# Reading an interface: a minibinder for a DUF551 protein

The starting design is an 89-residue minibinder that lays its second and third helices against the strands and loops of a DUF551 domain-containing protein from Eubacteriales.

Target: MDRLTIPDEHIEGGIRRTVIDARAVRKEAMTIYWALKKYEDTGLTPEEIMDGELLTGWIPVSERLPDESDYYCVTIENTETGDRIEQTIWFAHKDDYYTEESEWRELADYEKVIAWRKHAPYSLED

Starting design: SKEELKQKLVEKLKEELIEKIMKEADELLAKAKTGDEIFAAHYYLQKAIYPELDKIAEKYPVLEKKDLSQISRGVAKALRAKVLAKEAQ

Helix 2 meets the target's aromatic Tyr71, Trp90, Tyr97 and Tyr98, while helix 3 faces a more charged surface that includes target Glu103, Arg105 and Glu106. All structures here are computer models, and every effect on binding is predicted from them rather than measured. Each candidate is built on and compared with the current lead, the best design so far.

## Tyrosine 43 to histidine

Binder Tyr43 rests against target Tyr71. Can histidine's smaller ring take its place?

The mutation is predicted to impair binding. The candidate has no reliable pose, so a need for the larger ring is only a guess.

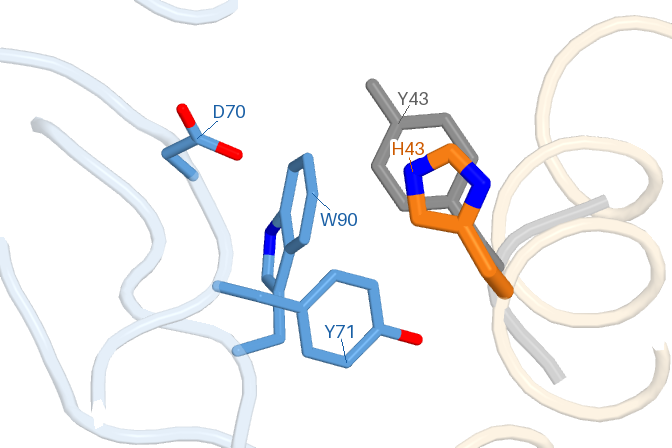
Tyrosine 43 to histidine, with the old side chain gray, the new one orange, and target Asp70, Tyr71 and Trp90 blue. Each close-up shows one of several predicted models, with close polar atoms joined by dashes; the discussion ignores those that don't recur across predictions.

## Lysine 47 to methionine

Binder Lys47 lies against target Trp90. What happens with uncharged methionine?

This is predicted to improve binding, and the candidate becomes the current lead. Met47 keeps the contact, and binder Lys65 and Ser69 gain hydrogen bonds to the target backbone. A nonpolar chain may suit the tryptophan's surroundings better.

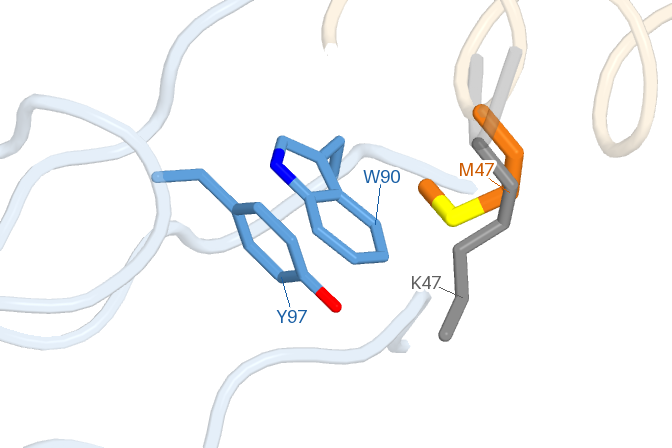
Lysine 47 to methionine, beside target Trp90 and Tyr97.

## Glutamine 46 to histidine, tyrosine 50 to leucine

Binder Gln46 touches target Tyr71 and Trp90, while binder Tyr50 hydrogen-bonds to Trp90 and touches target Tyr97. How do histidine and leucine compare?

The pair is predicted to be deleterious. The binder shifts: His46 leaves Tyr71 and bonds to target Glu106, and Leu50 meets target Asp96 and Tyr97 without the Trp90 bond. Either loss could matter.

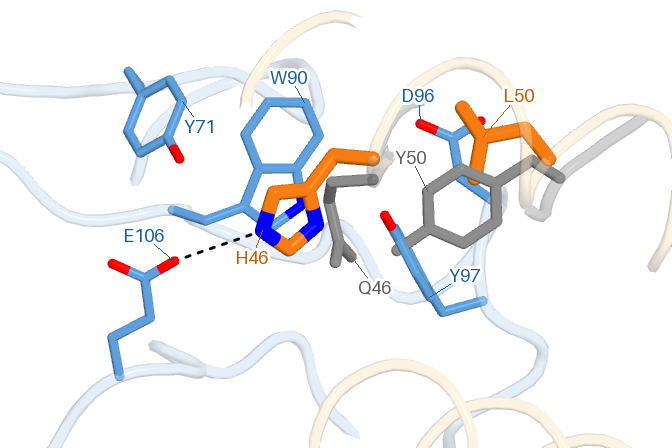
Glutamine 46 to histidine and tyrosine 50 to leucine near target Tyr71, Trp90 and Tyr97, with the old binder laid onto the new pose.

## Tyrosine 43 to arginine, leucine 53 to lysine

Binder Tyr43 and Leu53 lean on target Tyr71 and Tyr98, respectively. Cations can pair with aromatic rings, so will arginine and lysine serve?

Together they are predicted to impair binding severely. No dependable pose emerges, though burying charges at these contacts is plausibly costly.

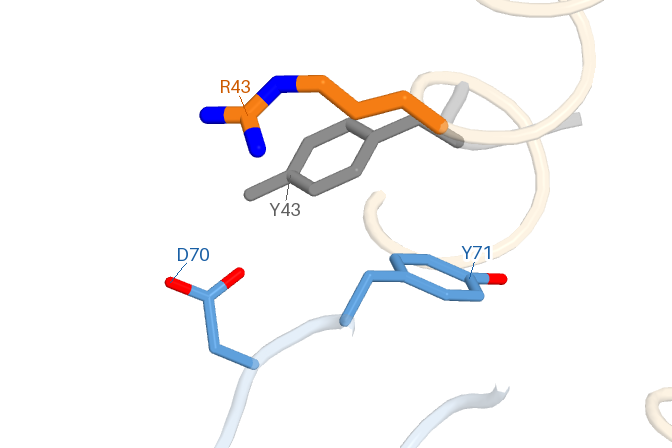
Tyrosine 43 to arginine near target Asp70 and Tyr71, with the candidate laid onto the earlier pose.

## Histidine 42 to arginine, alanine 76 to serine

Binder His42 hydrogen-bonds to target Tyr71 and Glu106, and binder Ala76 grazes target Arg105 and Glu106. What do arginine and serine bring?

They are predicted to be beneficial, and both enter the current lead. Arg42 keeps the Tyr71 bond, forms a salt bridge with Glu106 and bonds to the backbone of target Thr88. Ser76 remains peripheral, which points toward the arginine, but neither mutation is tested alone.

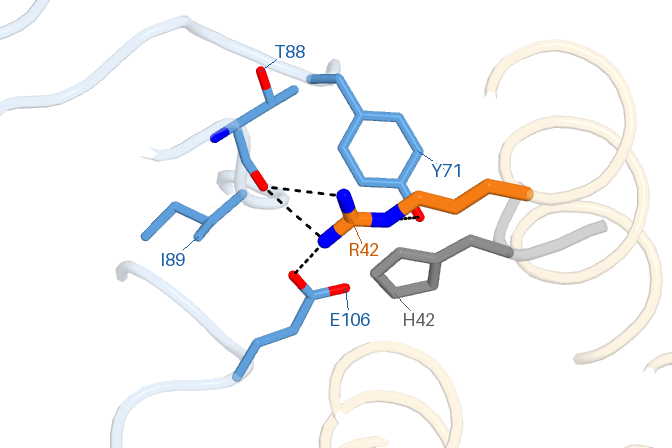
Histidine 42 to arginine, among target Tyr71, Thr88, Ile89 and Glu106.

## Aspartate 54 to arginine, serine 76 to tyrosine

Binder Asp54 hydrogen-bonds to target Tyr98, while binder Ser76 just brushes target Arg105 and Glu106. Is there room for arginine and tyrosine?

This combination is predicted to be strongly deleterious and yields no trustworthy pose. Crowding or loss of the aspartate's bond might be responsible.

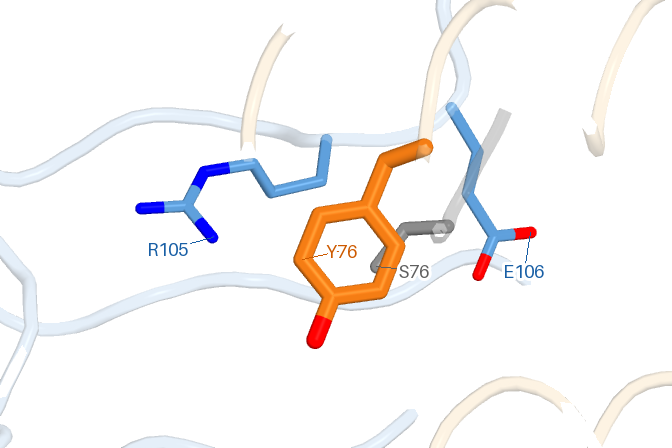
Serine 76 to tyrosine, beside target Arg105 and Glu106.

## Aspartate 54 to lysine, serine 69 to lysine

Binder Asp54 and Ser69 hydrogen-bond to target Tyr98 and Arg105, respectively. What if both become lysine?

The mutations are predicted to impair binding greatly. Lys69 gains a salt bridge with target Glu103, but Lys54 touches Tyr98 without bonding, and binder Leu53 and Lys65 lose contact with that ring. The looser hold on Tyr98 probably outweighs the new bridge.

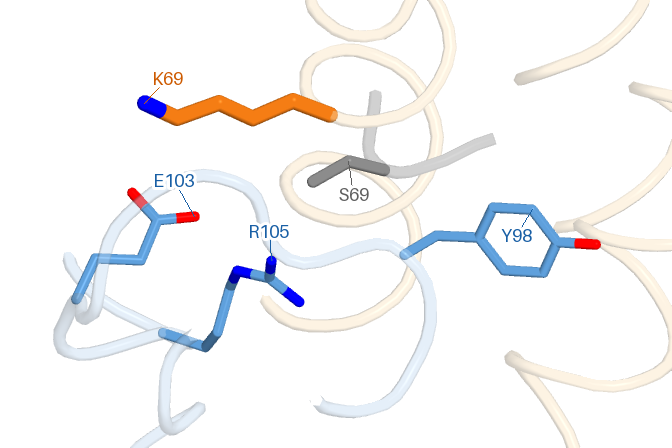
Serine 69 to lysine, with target Tyr98, Glu103 and Arg105.

## Tyrosine 43 to histidine, glutamine 46 to isoleucine

Binder Tyr43 and Gln46 both touch target Tyr71; in the current lead, Gln46 also hydrogen-bonds to it and touches target Trp90. How does histidine fare alongside isoleucine?

The result is predicted to be highly deleterious. His43 bonds to Tyr71, but Ile46 offers only packing, and binder Arg42 loses its hold on that tyrosine. One new bond apparently cannot replace the existing network.

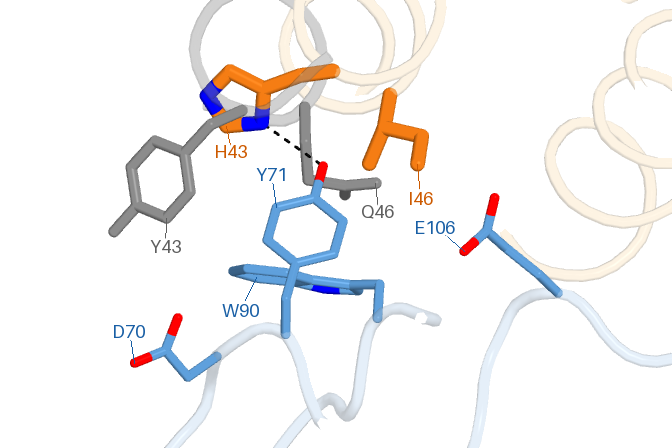
Glutamine 46 to isoleucine and tyrosine 43 to histidine, near target Tyr71, Trp90 and Glu106.

## Arginine 42 to lysine, glutamine 46 to methionine

Binder Arg42 links target Tyr71, Thr88 and Glu106, and binder Gln46 bonds to Tyr71. Can lysine and methionine stand in?

These mutations are predicted to impair binding. Lys42 retains the Thr88 backbone bond but lacks the salt bridge, and neither new residue bonds to Tyr71. Both still press against the ring, suggesting that the polar contacts matter.

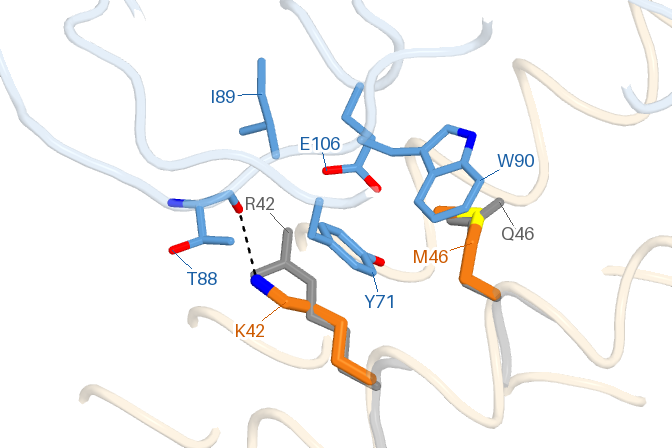
Arginine 42 to lysine and glutamine 46 to methionine, with target Tyr71, Thr88, Trp90 and Glu106.

## Tyrosine 43 to leucine, serine 72 to aspartate

Binder Tyr43 sits against target Tyr71, and binder Ser72 hydrogen-bonds to target Arg105. What follows from leucine and aspartate?

The change is predicted to be deleterious. Leu43 keeps its neighbor and Asp72 forms a salt bridge with Arg105, but binder Arg42 loses its Tyr71 bond and binder Lys65 its bridge to target Asp95. Those indirect losses may tip the balance.

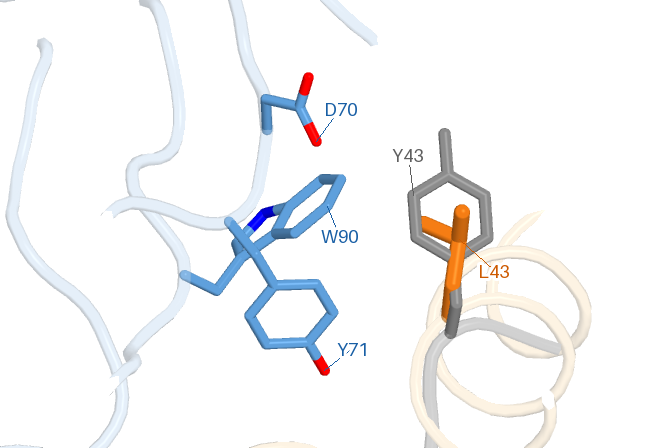
Tyrosine 43 to leucine, beside target Asp70, Tyr71 and Trp90.

## Arginine 42 to leucine, arginine 80 to lysine

Binder Arg42 bonds to target Tyr71, Thr88 and Glu106, while binder Arg80 engages target Gln87, Ile89, Glu106 and Glu111. How do leucine and lysine do here?

They are predicted to impair binding sharply. Leu42 merely touches Tyr71. Lys80 keeps the Gln87 hydrogen bond but loses the Glu111 salt bridge and Glu106 backbone bond. Arginine's broad, branched tip likely joins partners that these replacements cannot.

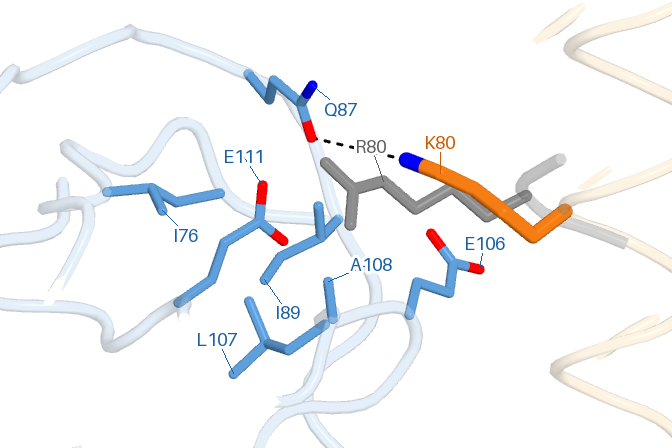
Arginine 80 to lysine, among target Gln87, Ile89, Glu106 and Glu111.

## Tyrosine 43 to tryptophan, glutamine 46 to arginine

Binder Tyr43 contacts target Tyr71, and binder Gln46 spans target Tyr71 and Trp90. What about the larger tryptophan and arginine?

The exchange is predicted to be neutral, so the current lead stays. Both residues touch both rings, and Arg46 forms a salt bridge with target Glu106. Losses, including the glutamine's bond to Tyr71, may cancel these gains.

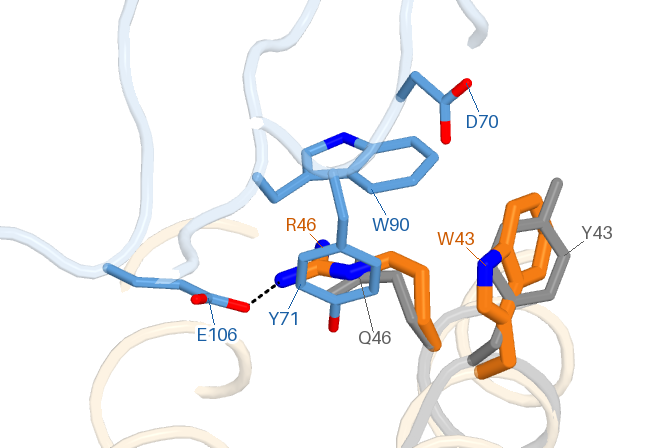
Glutamine 46 to arginine and tyrosine 43 to tryptophan, near target Tyr71, Trp90 and Glu106.

## Leucine 53 to glutamate

Binder Leu53 nestles against target Tyr98. Does glutamate suit that spot?

This single mutation is predicted to be strongly deleterious. Glu53 still touches Tyr98 and even bonds to its backbone, but hydrogen bonds to target Tyr71 and Trp90 disappear elsewhere. Stripping water from a charged group probably costs more than the new bond repays.

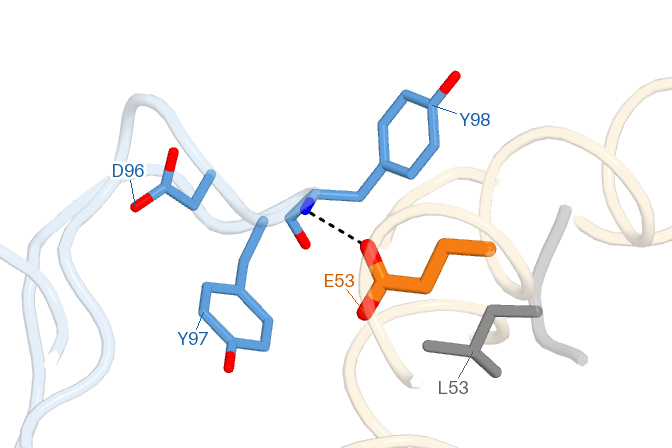
Leucine 53 to glutamate, beside target Asp96, Tyr97 and Tyr98.

## Arginine 42 to glutamate, tyrosine 43 to arginine

Binder Arg42 pairs with target Glu106 and, like binder Tyr43, touches target Tyr71. What if glutamate takes position 42 and arginine position 43?

Doing so is predicted to impair binding severely. The pose is too uncertain to interpret, although repulsion between Glu42 and target Glu106 is a reasonable suspicion.

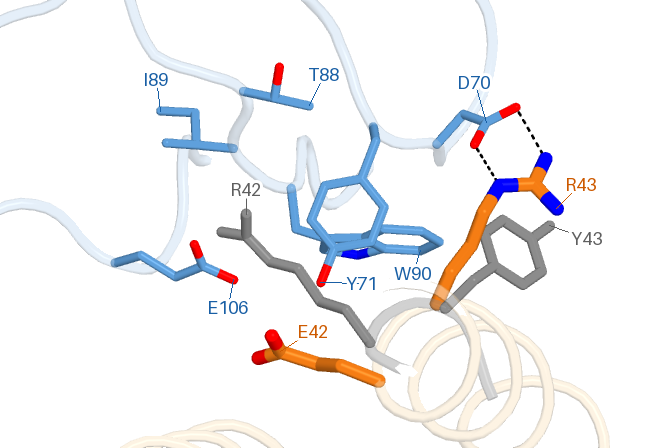
Arginine 42 to glutamate and tyrosine 43 to arginine, with target Asp70, Tyr71, Thr88 and Glu106.

## Lysine 65 to leucine, arginine 73 to aspartate

Binder Lys65 forms a salt bridge with target Asp95 and touches target Tyr98, Thr99 and Glu100. Binder Arg73 pairs with target Glu103 and lies near target Arg105. Where do leucine and aspartate leave the design?

The pair is predicted to improve binding, and the current lead takes both. Leu65 rests on Tyr98 and Glu100, while Asp73 touches Arg105 and bonds to the backbone of target Glu106. Relief of repulsion from Arg105 and nonpolar packing on Tyr98 may outweigh the lost salt bridges, though the mutations' shares cannot be separated.

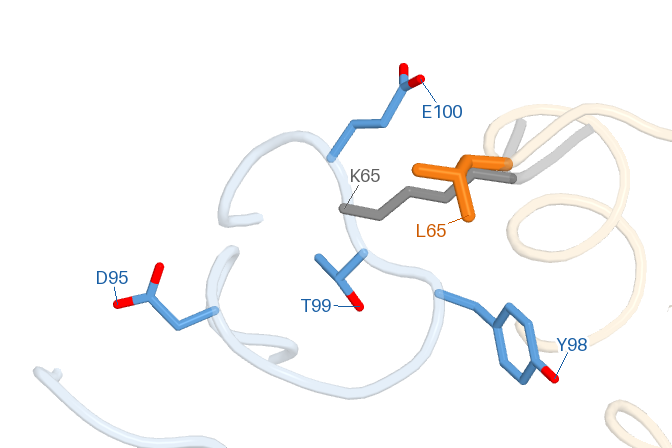
Lysine 65 to leucine, among target Asp95, Tyr98, Thr99 and Glu100.

## Aspartate 36 to glutamate

Binder Asp36 touches target Leu124. Does a longer acidic side chain make a difference?

It is predicted to be neutral and is not kept. Glu36 touches target Tyr122 instead, seemingly an even trade.

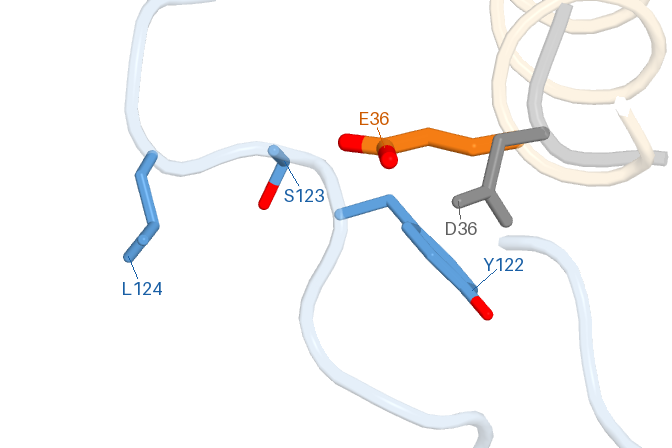
Aspartate 36 to glutamate, near target Tyr122, Ser123 and Leu124.

## What this target wants from a binder

The best design overall is: SKEELKQKLVEKLKEELIEKIMKEADELLAKAKTGDEIFAARYYLQMAIYPELDKIAEKYPVLELKDLSQISDGVSKALRAKVLAKEAQ

It carries lysine 47 to methionine, histidine 42 to arginine, alanine 76 to serine, lysine 65 to leucine and arginine 73 to aspartate. Together these are predicted to improve binding greatly over the start, and the interface is modelled with confidence.

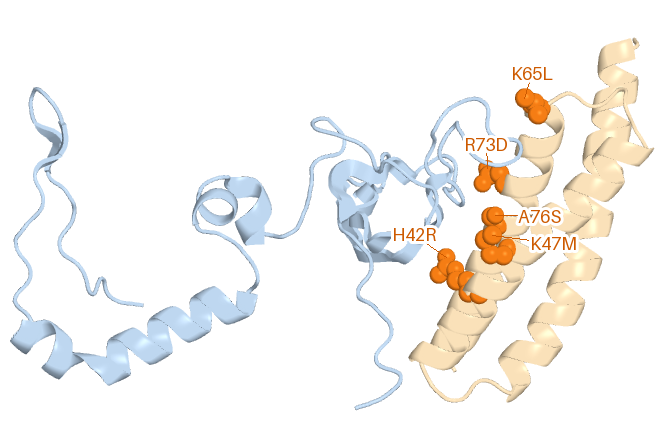
The final complex, with the target pale blue, the binder pale orange and the mutated side chains as orange spheres.

Around target Tyr71 and Glu106, the predictions favor binder side chains that join several partners: arginine at 42 and 80, supported by a large aromatic at 43 and glutamine at 46. Tryptophan at 43 with arginine at 46 is tolerated. Methionine is preferred to lysine at 47, although its direct contact does not persist in the final model.

Around target Tyr97 and Tyr98, they favor binder Tyr50, nonpolar Leu53 and Leu65, and a hydrogen bond from Asp54. Near target Arg105, they favor small polar or acidic residues such as binder Ser69 and Asp73. Most of these preferences come from paired mutations, so they are tentative for any one position.

The predictions argue against charge at binder position 53, a positive residue at 54, an acidic or nonpolar one at 42, and new bonds gained by loosening the hold on target Tyr71 or Tyr98.